Point mutations in a helical minibinder against a Spirochaetia IrrE N-terminal-like domain-containing protein

The target was an IrrE N-terminal-like domain-containing protein from Spirochaetia.

Target sequence: MPVIDREYINELAEHISESLDLSIPVSLEQVVTKLGGELSRQKLPESVDAIIYKMGDAFQIVISEDSKAGNRDRFSIAHELGHLFLHMGYLIDPEKWASTPEYKDSVYLRYGYSEEEFEANEFAAALLMPRSAYAAAVEKYTVAGRCDVAKLADHFQVSKKAALIRGRWLGIFRWQ

Starting minibinder sequence: MKRKKRSGRRKKNQIKVQFSALKLMLRYIRKEAKEDDNPEEIEYLINQIENLLKQIKKLMEEA

In silico complex, binder last:
């Protein structure tokens, strides 16, 4: 796997989206199914929104039963897909995938480094809010130099916070 | 057959993603060759391309 930086993460998410013929707003259930994984709800430890683990040659993403539902669940699933590709190497790095622990050994992935968490968040943002579609939506929802972040967030089916942070990292919005 | 068709769709999607990974690795090999000439990273990426090609061939033979 190449060095993981913002450009690589965005390119990977774009290629995955094209390969799976994804539309905006992205259906995470379809992404998981098309990739051969499973999505379920179970009781998870407090403060854990979702987890991912290897199941043979496939994977499972588990969402907390206590989840607030809606747009946060979507971002949490996309975040775990970031770990799947970037940190577990599913379909993109066979050596890394082969060395990834099975379900009972996946506790290690829950305590991922803060850098890995930033990388997974960038992947989630890139998958849900691709750069070109994001720029187009900002243009569409900006009037007199002010973007309607609520409409932008609804367009991608993400939280206002996620939409705003995406724009800041892409250099479209100022850090305020 | 239904069973083959369902299995074929999942394998086709996986193969598409693997082809995208191959294209990205080739691009980054060119970048490494230009920027800092890191033969260990280039060799690693070449080995991963070979591994992905083997997996794709196996999936195509099973479909």
């Amino acid at each position: 796997m190449p060095v993981i930086d913002r450009e690589y993460i965005n390119e990977l998410a774009e290629h995955i989206s094209e390969s799976l013929d994804l539309s905006i707003p992205v259906s995470l259930e379809q992404v998981v199914t098309k990739l051969g994984g499973e999505l379920s709800r179970q009781k998870l430890p407090e403060s854990v929104d979702a987890i991912i683990y290897k199941m043979g040659d496939a994977f499972q993403i588990v969402i907390s039963e206590d989840s607030k539902a809606g747009n946060r669940d979507r971002f949490s699933i996309a975040h775990e897909l970031g770990h799947l590709f970037l940190h577990m190497g599913y379909l993109i790095d066979p050596e890394k995938w082969a060395s990834t622990p099975e379900y009972k050994d996946s506790v290690y992935l829950r305590y991922g480094y803060s850098e890995e968490e930033f990388e997974a968040n960038e992947f989630a943002a890139a998958l849900l809010m691709p750069r070109s579609a994001y720029a187009a939506a900002v243009e569409k929802y900006t009037v007199a130099g002010r973007c309607d972040v609520a409409k932008l967030a609804d367009h991608f089916q993400v939280s206002k916070k996620a939409a705003l942070i995406r724009g800041r990292w892409l250099g479209i919005f100022r850090w305020q | 057959m239904k069973r083959k068709k369902r299995s074929g769709r999942r394998k086709k999607n996986q193969i598409k993603v693997q082809f995208s990974a191959l294209k990205l690795m080739l691009r980054y090999i060119r970048k490494e060759a230009k920027e800092d000439d890191n033969p260990e990273e280039i060799e690693y990426l070449i080995n991963q391309i070979e591994n992905l090609l083997k997996q794709i061939k196996k999936l195509m033979e099973e479909a």

All structures were computer models, and the effects on binding were estimated from their interfaces rather than measured.

The first variant carried K23G, in helix 1 of the binder, where the lysine had no persistent contact with the target. Predicted affinity fell, and the starting sequence remained the working design. Glycine made no lasting contact either. Binder K31 gained a salt bridge to target D5, while binder Y28 and L45 lost their packing against target P2. Glycine is a poor helix former and may have loosened helix 1.

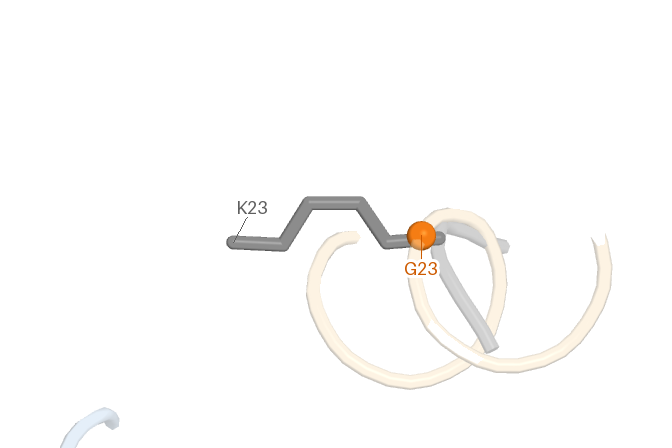
The K23G site, with the old side chain in gray and the new residue in orange; target residues, blue in close-ups, are too distant to appear here. Only one of the repeated predictions is pictured each time, with dashes for its possible hydrogen bonds; some don't hold up in repeat predictions, and the text doesn't count them.

L52E replaced a helix 2 leucine that rested against target P94. The mutation was predicted to diminish binding and was dropped. The glutamate lay against target I92 and P94 and hydrogen-bonded to the backbone of I92 and D93, but the binder lost packing elsewhere with target M1, P2 and H15. The new bonds probably did not repay the cost of placing a charge beside nonpolar side chains.

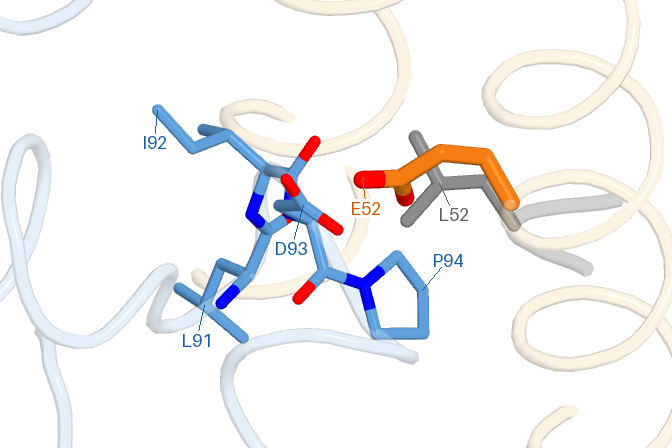
L52E beside target L91, I92, D93 and P94.

Q18F put an aromatic ring in place of a helix 1 glutamine that lay against target L91. Predicted affinity fell sharply, so the glutamine stayed. The variant could not be placed reliably on the target, leaving no contacts to explain the result. The rigid ring may have been too bulky for the site.

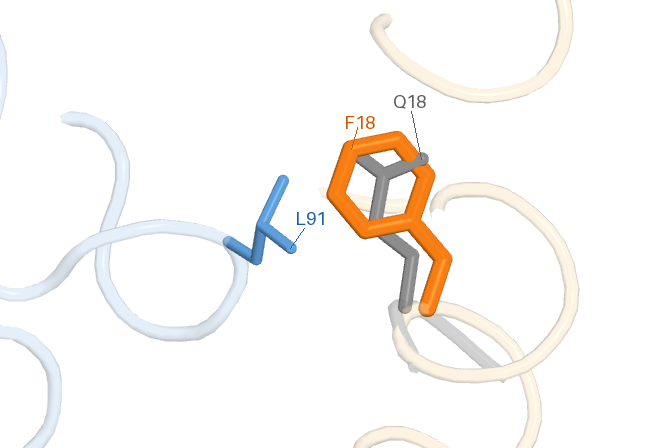
Q18F with target L91.

In helix 2, Q48Y replaced a glutamine that hydrogen-bonded to both the side chain and the backbone of target E95. Predicted affinity was essentially unchanged, and the mutation was not adopted. The tyrosine contacted target M1, I92 and D93 and bonded to the I92 backbone. Elsewhere, binder Q18 gained a bond to the backbone of target L91, and binder Y44 traded its bond to target D93 for one to the M1 backbone. Gains and losses apparently cancelled.

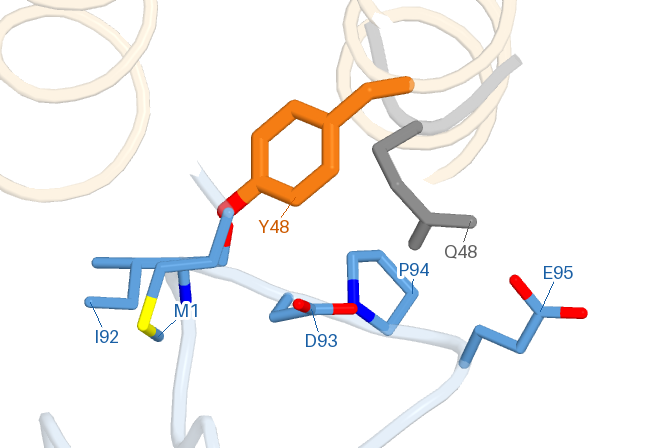
Q48Y among target M1, I92, D93, P94 and E95.

Y44D removed the helix 2 tyrosine that hydrogen-bonded to target D93. This variant was predicted to bind more weakly and was set aside. The aspartate held no stable contact, and binder Y28 and L45 lost their packing at the start of the target chain. The shorter side chain probably could not span the gap, and its charge may have been repelled by target D93 and E95.

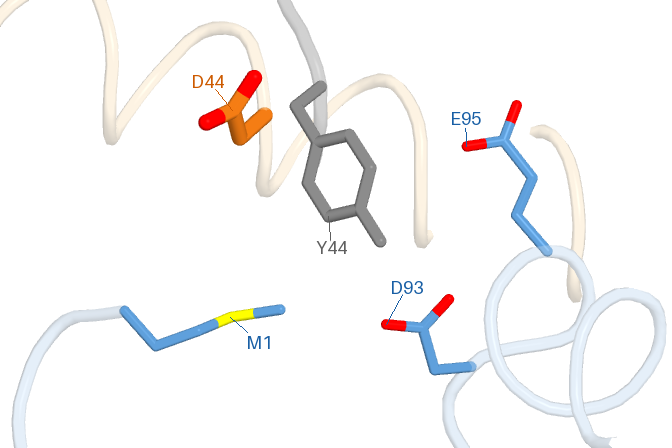
Y44D with target M1, D93 and E95.

L24S shortened a helix 1 leucine that nestled against target E11, L12 and H15. A large fall in predicted affinity followed, and the leucine was retained. Modelling gave no dependable bound arrangement, so the reason could only be inferred from the original contacts: a small polar serine would cover little of the target helix surface that leucine had buried.

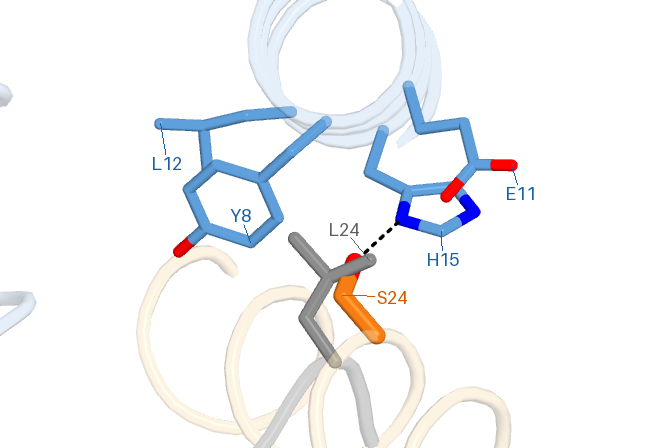
L24S facing target Y8, E11, L12 and H15.

A21L enlarged a helix 1 alanine that touched target I92. The mutation was predicted to boost binding greatly, and it entered the working design. The leucine contacted target L91, and binder M25 now met target I92. Binder S20 formed hydrogen bonds with target H15, while binder K16 let go of target S19. The larger nonpolar side chain probably filled space beside the target's L91–I92 loop and let neighbouring residues settle differently.

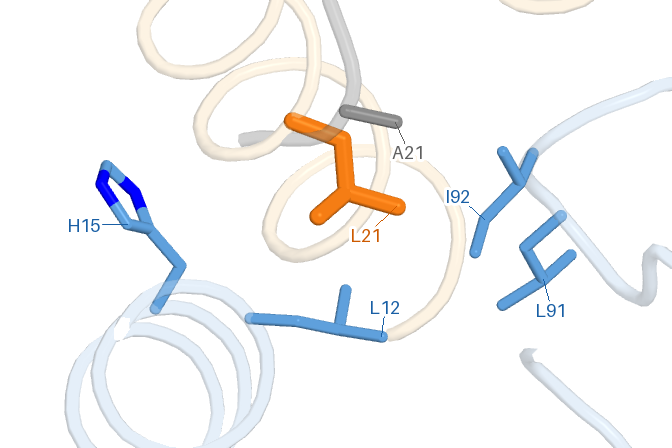
A21L with target L12, H15, L91 and I92.

On the A21L background, Y44R replaced a tyrosine that now lay against target M1, P2 and D93 while still bonding to D93. Predicted affinity fell, and the tyrosine was kept. Arginine found no lasting partner despite the nearby acid, and binder E41 and L45 lost contact with target P2. Since residues of both charges had fared worse here, the position seemed to depend on the tyrosine's shape and packing.

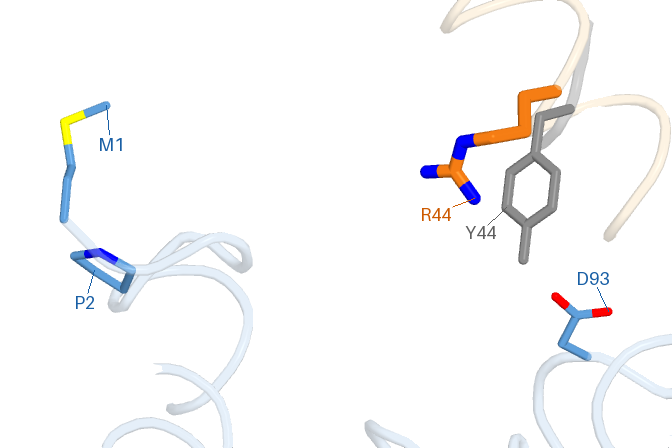
Y44R near target M1, P2 and D93.

S7A changed a serine early in helix 1 that had no regular contact with the target. Predicted affinity held about level, and the working design kept its serine. Alanine did not engage the target either, which suggested that a mild substitution outside the interface mattered little.

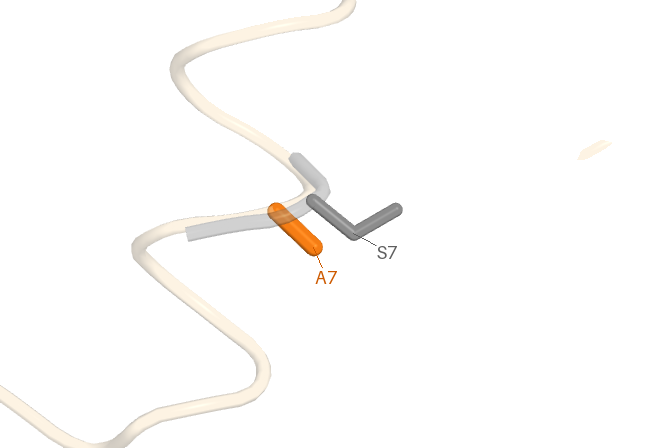
The S7A site, with no target residue near enough to be drawn.

Q48K altered the helix 2 glutamine, which in the working design now leaned on target D93. It was predicted to diminish binding strongly and was rejected. Lysine also lay against D93 but formed no salt bridge. Binder Y44 lost its hydrogen bond to D93, while binder N51 gained one to target E95. The Y44 bond had also been lost with Q48Y, at no net cost, so the contacts did not fully explain the fall. Partial burial of an unpaired charge may have contributed.

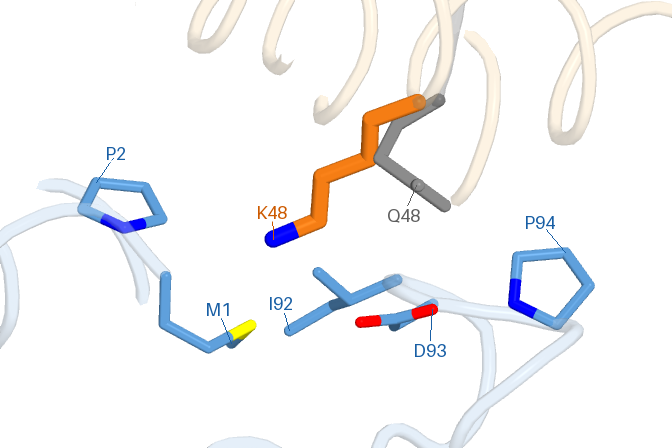
Q48K with target M1, P2, I92, D93 and P94.

M25R exchanged the helix 1 methionine that contacted target I92 for arginine. Predicted affinity fell steeply, leaving the working design as it was. The arginine only grazed target Y8 and I92. Binder E41 and L45 parted from target P2, and binder N13 lost its bond to the backbone of target K34. A charged group was probably a poor replacement for methionine on this largely nonpolar patch.

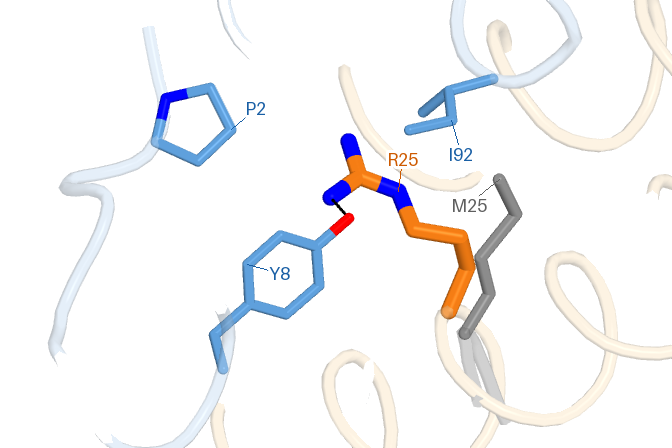
M25R beside target P2, Y8 and I92.

N47D converted a helix 2 asparagine that only brushed target E95 into an acid of similar size. The variant had lower predicted affinity and was not carried forward. The aspartate made no sustained contact. With shape nearly conserved, repulsion from target E95 was a plausible cause.

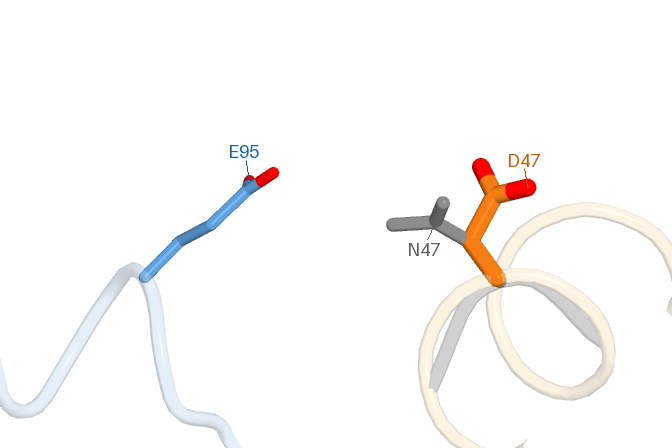
N47D and target E95.

Y28W replaced a helix 1 tyrosine that lay against target Y8 and E11 and hydrogen-bonded to E11 and the Y8 backbone. Predicted affinity rose, and the mutation joined A21L in the working design. Tryptophan kept a hydrogen bond to E11 and spread across target D5, E7 and Y8. Binder L52 gained contact with target I92, although binder E41 and Y44 lost packing at the start of the target chain. The indole probably helped by covering more surface while still supplying a hydrogen-bond donor.

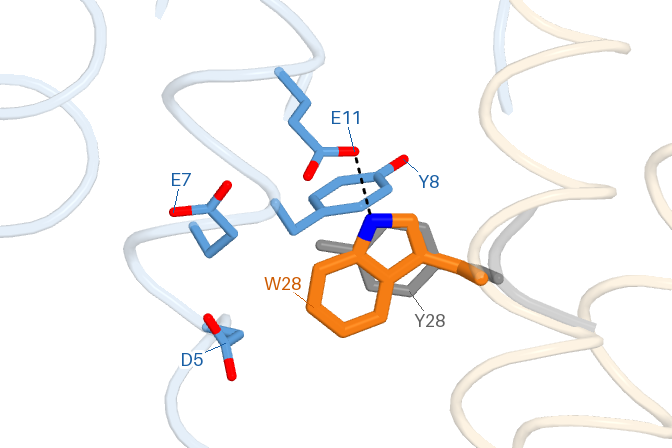
Y28W with target D5, E7, Y8 and E11.

L24F, made on A21L+Y28W, enlarged the leucine that sat among target Y8, E11, L12 and H15. Binding was predicted to diminish greatly, and the leucine stayed. Phenylalanine touched the same residues, but binder N13 lost its packing with target L20, as did binder Y44 with target D93. The ring may have wedged the surfaces apart. Together with L24S, this pointed to a site closely fitted to leucine.

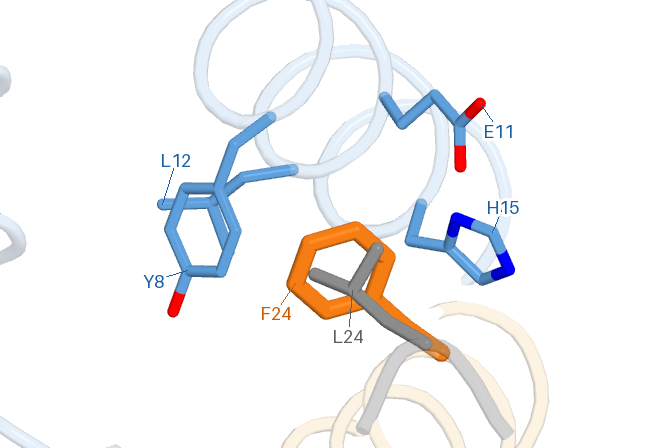
L24F among target Y8, E11, L12 and H15.

R27D reversed the charge of a helix 1 arginine that lay along target E11 and formed a salt bridge with it. The fall in predicted affinity was large, and the mutation was discarded. Aspartate had no stable contact, and binder W28 also lost its bond to E11. Binder K16 gained a salt bridge to target D21, which evidently did not compensate. The likely cause was the replacement of an attractive charge pair by a repulsive one near target E7 and E11.

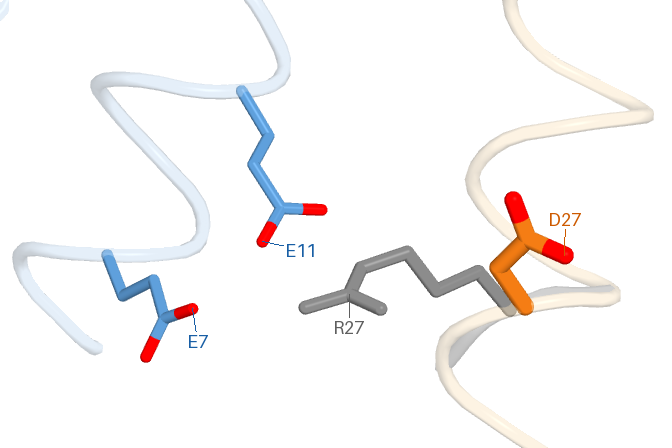
R27D opposite target E7 and E11.

Q14K introduced a lysine at a helix 1 glutamine that rested on target L91. Predicted affinity fell markedly, and the glutamine was retained. Lysine still touched L91 and binder L21 gained contacts with target L12 and I92, but binder Q18 lost the hydrogen bond it made to the L91 backbone in the working design. That loss and a charge beside a nonpolar residue may both have mattered, though the contacts changed little for so large an effect.

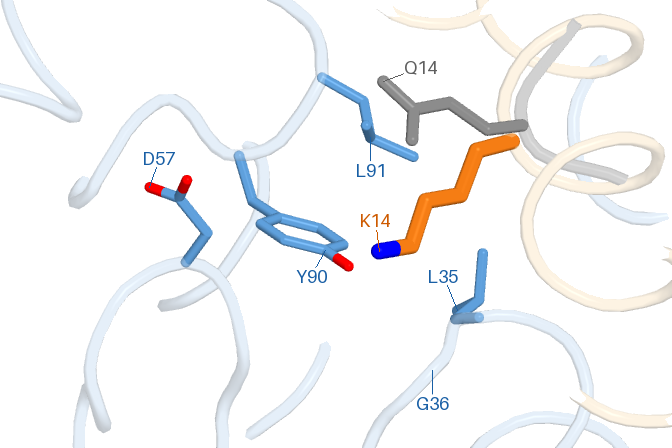
Q14K with target L35, G36, D57, Y90 and L91.

The best design overall was A21L+Y28W, which had a confidently modelled interface and a far higher predicted affinity than the starting minibinder.

Final sequence: MKRKKRSGRRKKNQIKVQFSLLKLMLRWIRKEAKEDDNPEEIEYLINQIENLLKQIKKLMEEA

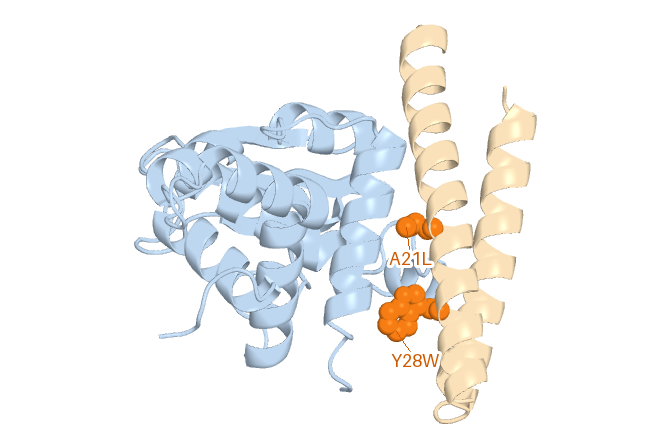
The final complex, with the target in pale blue, the binder in pale orange and the side chains changed by A21L+Y28W as orange spheres.

The predictions favored a binder whose helix 1 covered both the target helix from E7 to H15 and the target loop at L91 and I92. Binder position 24 preferred leucine to either serine or phenylalanine, and position 25 preferred nonpolar methionine to arginine. Leucine at 21 gave the largest gain, although it held no persistent target contact in the final model and may have acted partly through its neighbours. Target E11 was best met by arginine at binder position 27 and by the broad, hydrogen-bonding ring of tryptophan at 28. Beside target L91, neutral glutamines were favored at binder positions 14 and 18.

In binder helix 2, the predictions favored tyrosine at 44 against target D93, an uncharged residue at 48, and leucine at 52 against target I92 and P94. They disfavored glycine at binder position 23, phenylalanine at 18 or 24, and acids at 27, 44, 47 or 52. Although the target surface was rich in acids, new positive charges at binder positions 14, 25, 44 and 48 also lowered predicted affinity. The gains came from larger hydrophobic side chains at sites that appeared to have room for them, with the salt bridge to target E11 left intact.